# A minibinder interface with a DUF985 domain-containing protein

The target is a DUF985 domain-containing protein.

Target sequence: MNKSYFNPLAPMDKEDLIRTLELAPHVEGGYFRQTKKASDTINLAGKGRALYTSIYFLLEETNPSHFHRLTADEIWYFHAGSPLTVHMITADGHYEAVTLGLDISKGQQLHYCVPKGTIWGSTVDKDYALVSCLVAPGFEFEDFELFERADLLATYPEHKEMIEHLTRY

Starting minibinder sequence: MEDLRALAKRRGGVKVEDLTEEEREVLRRLFERHGFAYPEDMINSMRQLYVVFKDDPEFQEFLRRVLERR

The two are predicted to dock like this:
């Protein structure tokens, strides 16, 4: 079968993507660049926030998104690369996972919203994945929480291997 | 260490907007030393940085001085 279709991002290696999209390392993991911060704002409990922010985000096998939590919803939109797994610890302590990617027939999702308050990170099994991330209301660093390994292990010892993989310390 | 950890994680702790320019330069140096971009227009609170920088002696001393000044 001749499958003639064009994907201009598919042949680029990750170093070319990082340079061309002007991505920079993030403390969560991976490489990012903010693409939009809405000009309109909303007041949430006395704090001003942009209506939304968006970034490009590139993750790689050796540089995952580490376990973190936001006070806002975050939607990840898959663009290119290898499938990416979102790993979640739910409020009741159960592990859940979804896979982002282009193979819808295998249950991969083109985008996924992680609800505010979820503890989560993401991994890529091979090479890289490129996504866009939308945060609404817009991202501020005070809304963002990275987790210490010891704190998560004390609360969720049953998830030891994943916690050790997705925490730096 | 535990006192610094508790103070760093306290809700309503030190905000980046309340730092002096000299103190902000320490943050820029920390980000650079650890290989991270410093997103100057996105950072408005430092309490969430403890996890990344807790073992850096300059961060430990920075945090101590900032909290004692308050």
């Amino acid at each position: 079968m001749n499958k003639s279709y064009f994907n201009p991002l598919a042949p680029m290696d990750k170093e070319d993507l990082i340079r061309t999209l002007e991505l920079a390392p993030h403390v969560e993991g991976g490489y990012f660049r903010q693409t939009k911060k809405a000009s309109d704002t909303i007041n949430l409990a006395g704090k001003g926030r942009a209506l939304y922010t968006s970034i490009y985000f590139l993750l790689e096998e050796t540089n995952p998104s580490h376990f973190h939590r936001l006070t806002a919803d975050e939607i990840w939109y898959f663009h290119a690369g290898s499938p990416l797994t979102v790993h979640m610890i739910t409020a009741d302590g159960h592990y859940e996972a979804v896979t982002l990617g282009l193979d819808i027939s295998k249950g991969q999702q083109l985008h996924y919203c992680v609800p505010k308050g979820t503890i989560w990170g993401s991994t890529v099994d091979k090479d890289y994945a490129l996504v866009s991330c939308l945060v609404a209301p817009g991202f501020e660093f005070e809304d963002f929480e990275l987790f210490e390994r010891a704190d998560l292990l004390a609360t969720y010892p049953e998830h030891k291997e994943m916690i050790e993989h997705l925490t730096r310390y | 260490m535990e006192d610094l950890r508790a103070l760093a994680k306290r809700r309503g702790g030190v905000k980046v907007e309340d730092l002096t320019e000299e103190e902000r330069e320490v943050l820029r140096r920390l980000f650079e030393r650890h290989g991270f971009a410093y997103p100057e227009d996105m950072i408005n609170s430092m309490r969430q940085l403890y996890v990344v920088f807790k073992d850096d002696p300059e961060f430990q001393e920075f945090l101590r001085r900032v909290l004692e000044r308050r």

All structures described here are models of the binder with its target, and all binding outcomes are predicted from them rather than measured.

## The central loop and the first helix

The first design changes binder Pro39 to Phe, at a loop position that only grazes target Phe32. The variant shows improved predicted binding over the starting sequence and becomes the baseline. The new ring lies against target His26, Val27, Phe32 and Phe141, and several neighbouring contacts rearrange. Phenylalanine probably covers a largely nonpolar patch that proline is too small to reach.

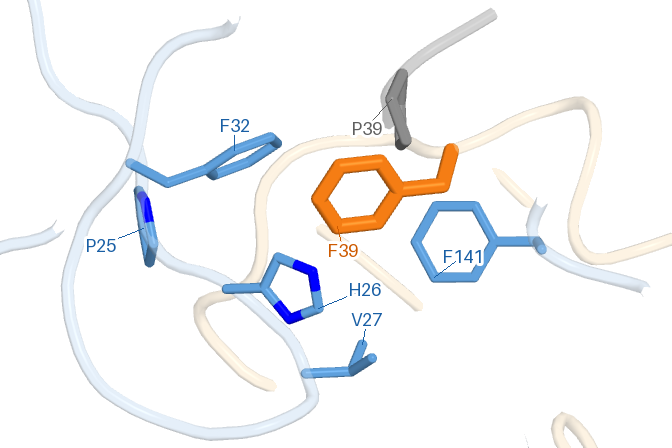
Binder Pro39 to Phe, with the old side chain in gray, the new one in orange, and target Pro25, His26, Val27, Phe32 and Phe141 in blue. Each close-up shows one of several predicted models, with close polar atoms joined by dashes; the description keeps to bonds found in a majority of the models.

Binder Arg5, in the first helix, forms salt bridges with target Glu148 and Asp151. Introduced into the baseline, Arg5 to Lys does not appreciably alter predicted binding and is not retained. Lysine makes the same bridges, suggesting that either positive side chain serves in this setting.

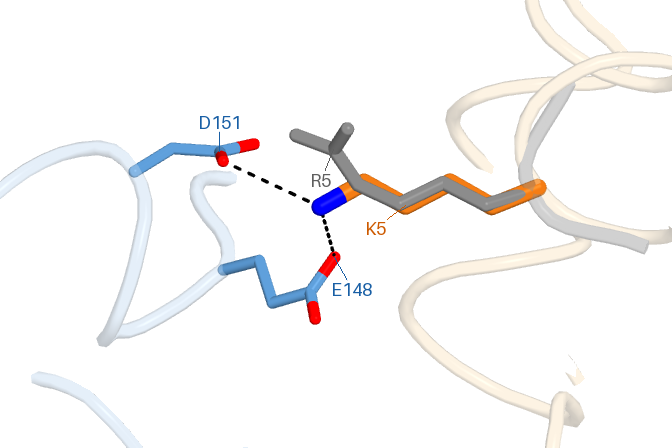
Binder Arg5 to Lys beside target Glu148 and Asp151.

## The surface around target Val27 and the adjoining strand

The next design combines Met42 to Val with Gln48 to Ala. Binder Met42 rests on target Val27 and Phe141, while Gln48 hydrogen-bonds to the backbone of target Phe144 and Leu146 and touches Glu145. In the model, the pair hurts binding, and the baseline stands. No reliable bound arrangement emerges. Shortening these side chains could sacrifice both packing and hydrogen bonds, but their effects cannot be separated.

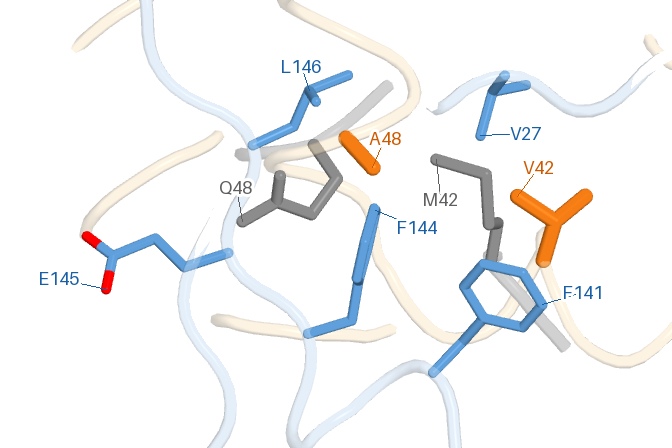
Binder Met42 to Val and Gln48 to Ala, with target Val27, Phe141, Phe144, Glu145 and Leu146.

Phe36 to His alters a binder loop residue that lies against target His26, Val27 and Arg168. The predicted effect is strongly unfavorable, and the change is dropped. The binder can no longer be placed with confidence, perhaps because a polar imidazole is a poor partner for the methyl groups of target Val27.

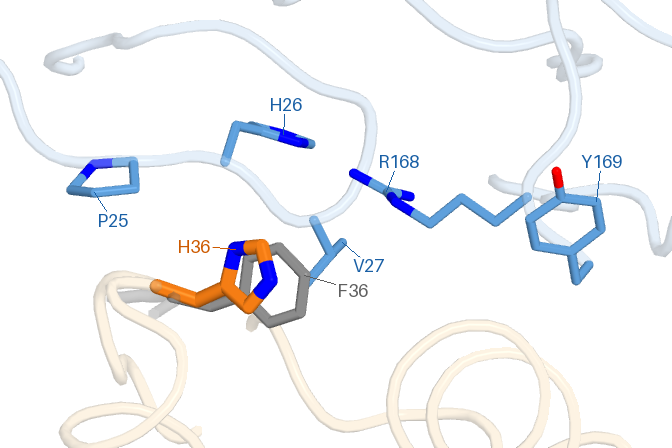
Binder Phe36 to His near target His26, Val27 and Arg168.

In the binder's fourth helix, Val52 to Asn accompanies Lys54 to Ala. The valine lightly brushes target Val27, Leu146 and Tyr169, and the lysine pairs with target Glu148 while leaning on Tyr169. These changes leave a much weaker predicted binder and are discarded. The bound position is uncertain, though a polar amide in nonpolar surroundings and a missing salt bridge are both plausible costs.

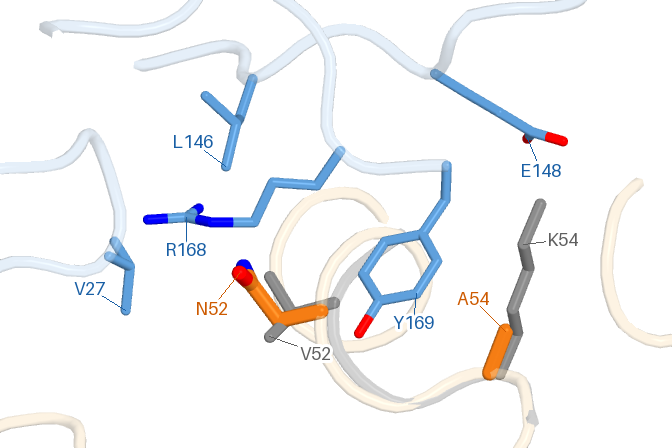
Binder Val52 to Asn and Lys54 to Ala, with target Val27, Leu146, Glu148 and Tyr169.

Met42 to Trp, made alone, enlarges the third-helix residue that meets target Val27 and Phe141. This variant shows reduced binding in the prediction and is set aside. No dependable geometry is available to inspect, but the rigid indole may be harder to accommodate here than flexible methionine.

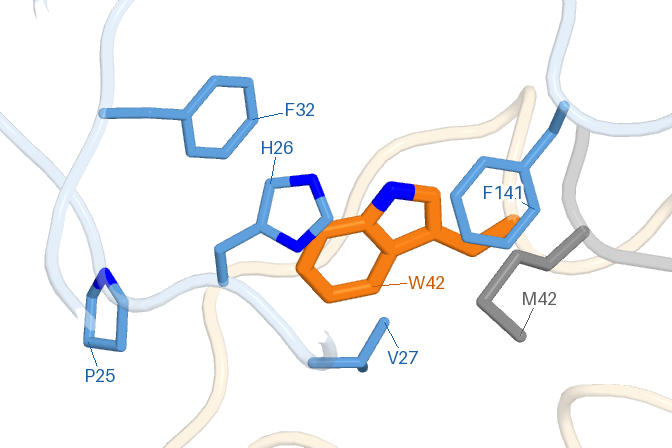
Binder Met42 to Trp among target His26, Val27, Phe32 and Phe141.

Another design makes Phe31 to Ala, Phe36 to Leu and Lys54 to Arg. Binder Phe31, in the second helix, just reaches target Val27; Phe36 contacts target His26, Val27 and Arg168; and Lys54 engages target Glu148 and Tyr169. Placed in the baseline, the changes severely impair predicted binding and are not kept. The model settles on no clear complex. Removing the Phe31 ring might loosen the binder's own fold, although no single change can be blamed.

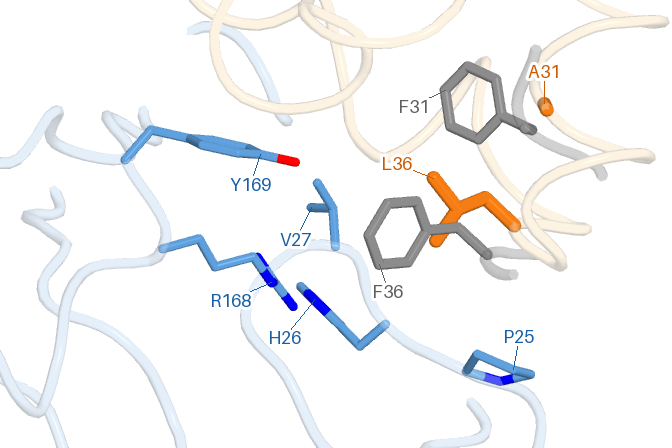
Binder Phe31 to Ala and Phe36 to Leu, with target His26, Val27 and Arg168.

Phe36 to Ile is next paired with Gln48 to Asn, replacing the ring against target His26, Val27 and Arg168 and shortening the side chain bonded to the backbone of target Phe144 and Leu146. The combination helps computed binding and becomes the baseline. Ile36 touches only target Val27, while Asn48 keeps the hydrogen bonds and settles against target Phe144. Nearby, binder Ser45 gains contact with target Phe141, and binder Arg47 bonds to the backbone of target Glu142 and Phe144. The shorter amide may draw the fourth helix toward the target strand, but the credit belongs to the pair.

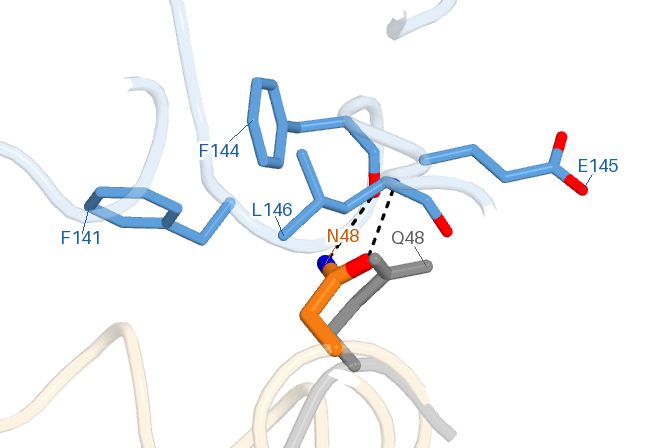
Binder Gln48 to Asn alongside target Phe141, Phe144, Glu145 and Leu146.

## The target strand and the acidic patch at Glu148

Met42 to Trp is now combined with Tyr50 to Lys. The binder's methionine sits on target Val27 and Phe141, and its tyrosine lies against target Glu148. The modelled effect on binding is unfavorable, so neither change is adopted. Trp42 keeps methionine's partners and adds target His26, whereas Lys50 finds no stable partner and binder Arg5 loses its bridge to target Asp151. Lost tyrosine packing may contribute, as may the bulk of the tryptophan.

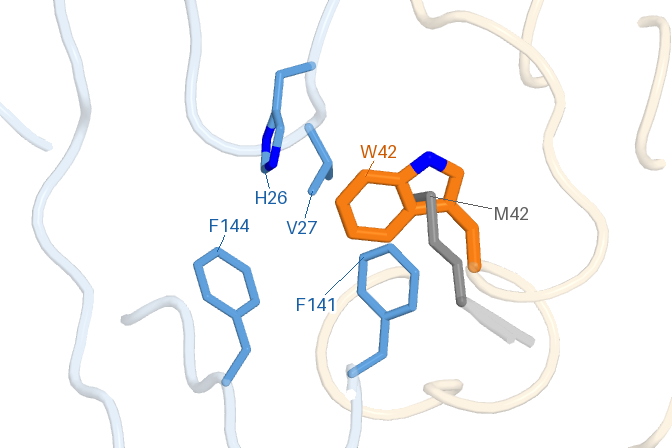
Binder Met42 to Trp with target His26, Val27, Phe141 and Phe144.

The following design joins Arg5 to Lys, Met42 to Ile and Asn48 to Phe. The original residues respectively bridge to target Glu148 and Asp151, cover target Val27 and Phe141, and bond to the backbone of target Phe144 and Leu146. The changes leave the binder much weaker in prediction and are rejected. Lys5 preserves the bridges, but Ile42 reaches only target Phe141. Phe48 trades the hydrogen bonds for packing against target Val27, Phe141 and Phe144, and binder Arg47 loses its bond to target Phe144. Added nonpolar contact apparently fails to make up for these losses.

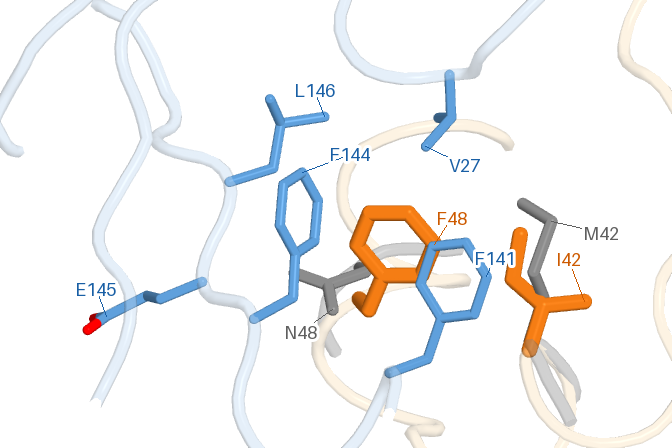
Binder Met42 to Ile and Asn48 to Phe, with target Val27, Phe141, Phe144 and Leu146.

Lys54 to Asn, on its own, replaces a binder residue that forms a salt bridge with target Glu148. The variant shows reduced predicted binding, and lysine stays. Asn54 makes only glancing contact with target Glu148 and Tyr169, which suggests that the position benefits from lysine's charge, its reach, or both.

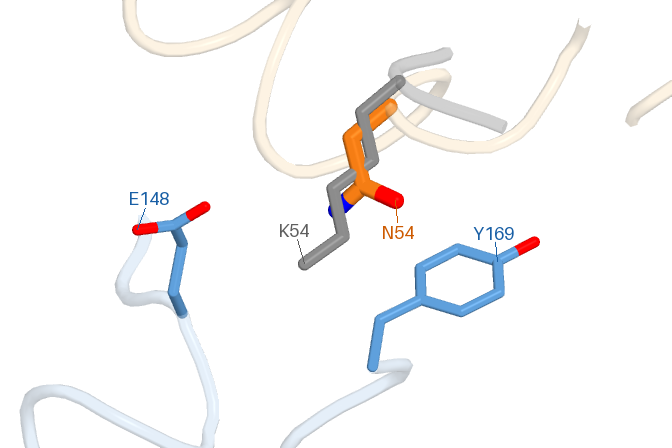
Binder Lys54 to Asn near target Glu148 and Tyr169.

Binder Arg5 still pairs with target Glu148 and Asp151 in the baseline that carries Ile36 and Asn48. Swapped alone into this sequence, Arg5 to Lys boosts predicted binding and is carried forward. The bridges persist, and binder Lys54 now also packs against target Glu148. A subtle adjustment around that glutamate may be responsible, but the contacts do not fully explain why the same change is neutral in the earlier background.

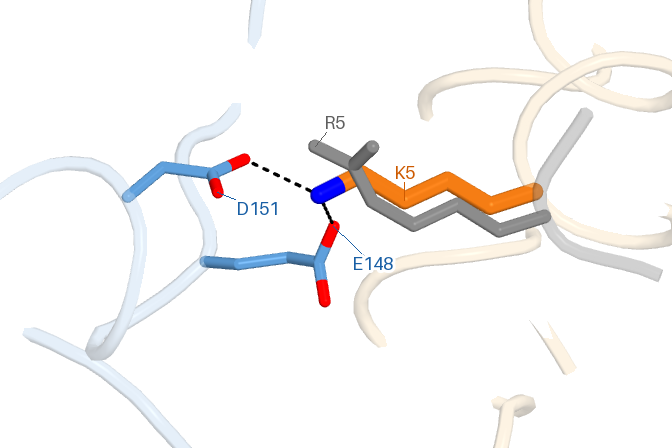
Binder Arg5 to Lys with the target's acidic Glu148 and Asp151.

Ser45 to Lys is then made together with Lys54 to Asn. The serine, in a binder loop, touches target Phe141, and Lys54 both packs and pairs with target Glu148. When modelled, the two changes hurt binding greatly, leaving the baseline in place. Lys45 contacts target Glu142 and bonds to its backbone, Asn54 rests on target Tyr169, and binder Arg47 loses its bonds to the target backbone. Beyond the cost already seen for Asn54, the new lysine may displace that arginine.

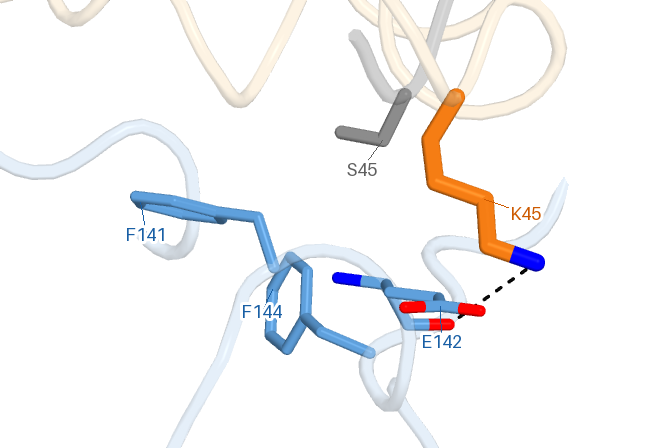
Binder Ser45 to Lys beside target Phe141, Glu142 and Phe144.

A further design combines Lys9 to Pro with Ala37 to Asp. Binder Lys9 forms a salt bridge with target Glu148, while Ala37 lies against target Ala24 and Pro25 and shares a backbone hydrogen bond with the latter. The computed effect is highly unfavorable for binding, and both changes are dropped. Asp37 retains alanine's contacts, but Pro9 has no lasting contact with the target. Proline removes a charge and probably distorts the first helix, although a penalty from aspartate cannot be excluded.

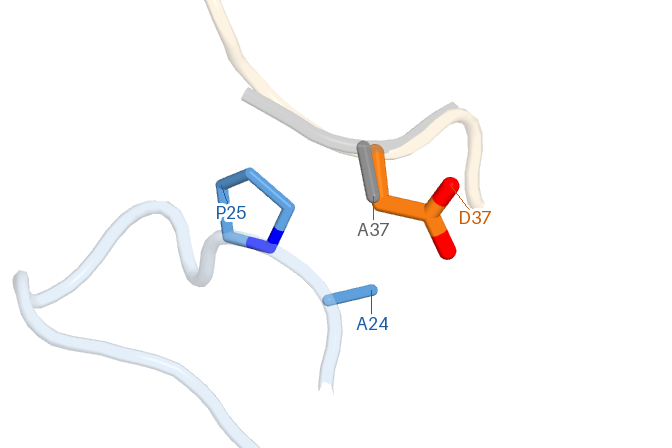
Binder Ala37 to Asp next to target Ala24 and Pro25.

Lys5 to Arg is paired with Arg47 to Leu. Binder Lys5 bridges to target Glu148 and Asp151, and Arg47 bonds to the backbone of target Glu142 and Phe144. The result is a far weaker predicted binder, which is not pursued. Arg5 maintains the bridges, whereas Leu47 makes no consistent contact and binder Ser45 leaves target Phe141. Leucine's side chain cannot donate hydrogen bonds, a likely cost on top of undoing the gain at position 5.

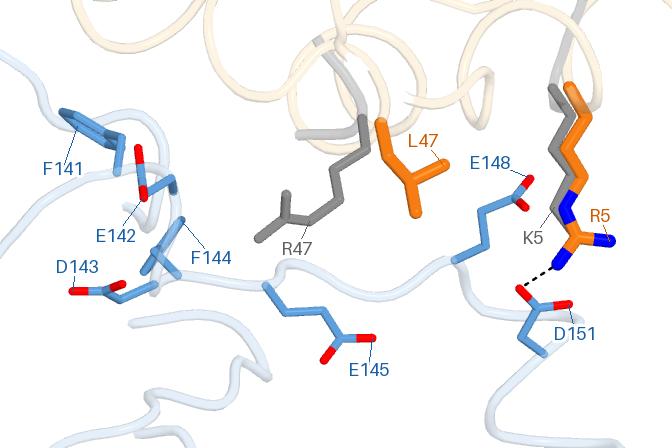
Binder Lys5 to Arg and Arg47 to Leu, with target Glu142, Phe144, Glu148 and Asp151.

## The fourth helix, the loops and target Tyr169

The next design makes His34 to Lys, Asn48 to Gln and Val51 to Pro. Binder His34 has no regular target partner, Asn48 bonds to the backbone of target Phe144 and Leu146, and Val51 sits against target Leu146, Phe147 and Glu148. The variant shows reduced computed binding and is not retained. Lys34 only skims target Tyr169, Gln48 touches target Phe144 without the hydrogen bonds, and Pro51 contacts only target Glu148. Since glutamine makes those bonds in earlier designs, their loss may reflect proline disturbing the fourth helix.

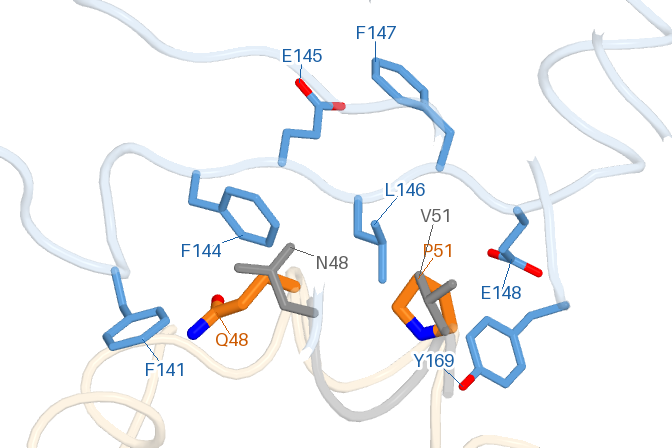
Binder Asn48 to Gln and Val51 to Pro, with target Phe144, Leu146, Phe147 and Glu148.

Arg24 to Val, Phe39 to Asn and Asp55 to Lys are made together. Binder Arg24, in the second helix, has no persistent target contact, Phe39 now rests only on target Phe32, and the loop residue Asp55 grazes target Tyr169. Introduced into the baseline, the set boosts predicted binding and is kept. Val24 remains unengaged, and Asn39 just brushes target Phe141. Lys55 lies against target Tyr169, while binder Val52 gains packing against target Arg168 and a backbone hydrogen bond to Tyr169. Closer engagement of the target's C-terminal end may explain the gain, though none of the changes is tested alone.

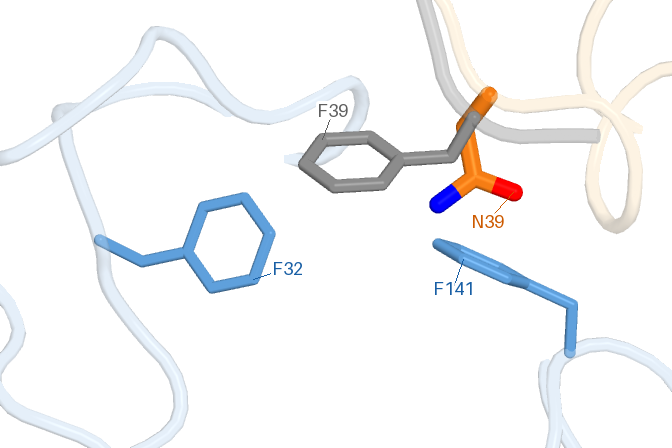
Binder Phe39 to Asn near target Phe32 and Phe141.

## The interface as a whole

This last design is the best overall, with far better predicted binding than the starting sequence. It carries Arg5 to Lys, Arg24 to Val, Phe36 to Ile, Pro39 to Asn, Gln48 to Asn and Asp55 to Lys, and its interface is modelled with confidence.

Final minibinder sequence: MEDLKALAKRRGGVKVEDLTEEEVEVLRRLFERHGIAYNEDMINSMRNLYVVFKKDPEFQEFLRRVLERR

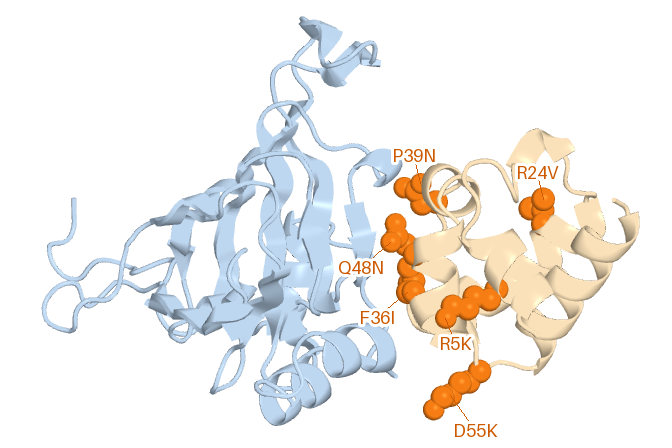
The whole final complex, with the target in pale blue, the binder in pale orange and the side chains that differ from the start as orange spheres.

The predictions favor a binder that hydrogen-bonds to the target backbone at Glu142, Phe144 and Leu146, using a long donor, arginine, at position 47 and a short amide, asparagine, at 48. They also favor positive charge around target Glu148, supplied by binder lysines 5, 9 and 54.

Packing surrounds these polar contacts. Nonpolar Ile36 and flexible Met42 of the binder cover target Val27, with Met42 and the small Ser45 meeting target Phe141, while the backbone of binder Ala37 bonds to target Pro25. Binder Tyr50 and Val51 lie along target Leu146 to Glu148, and binder Val52, Lys54 and Lys55 engage the target's C-terminal end. At binder position 39, phenylalanine improves predicted binding over proline, but the best design does without the ring.

The predictions argue against histidine at binder position 36, tryptophan at 42 and asparagine at 54, each tested singly. With less certainty, because the evidence comes from combined changes, they disfavor proline in the contacting helices, lysine at 45 or 50, and nonpolar replacements for the hydrogen-bonding side chains at 47 and 48.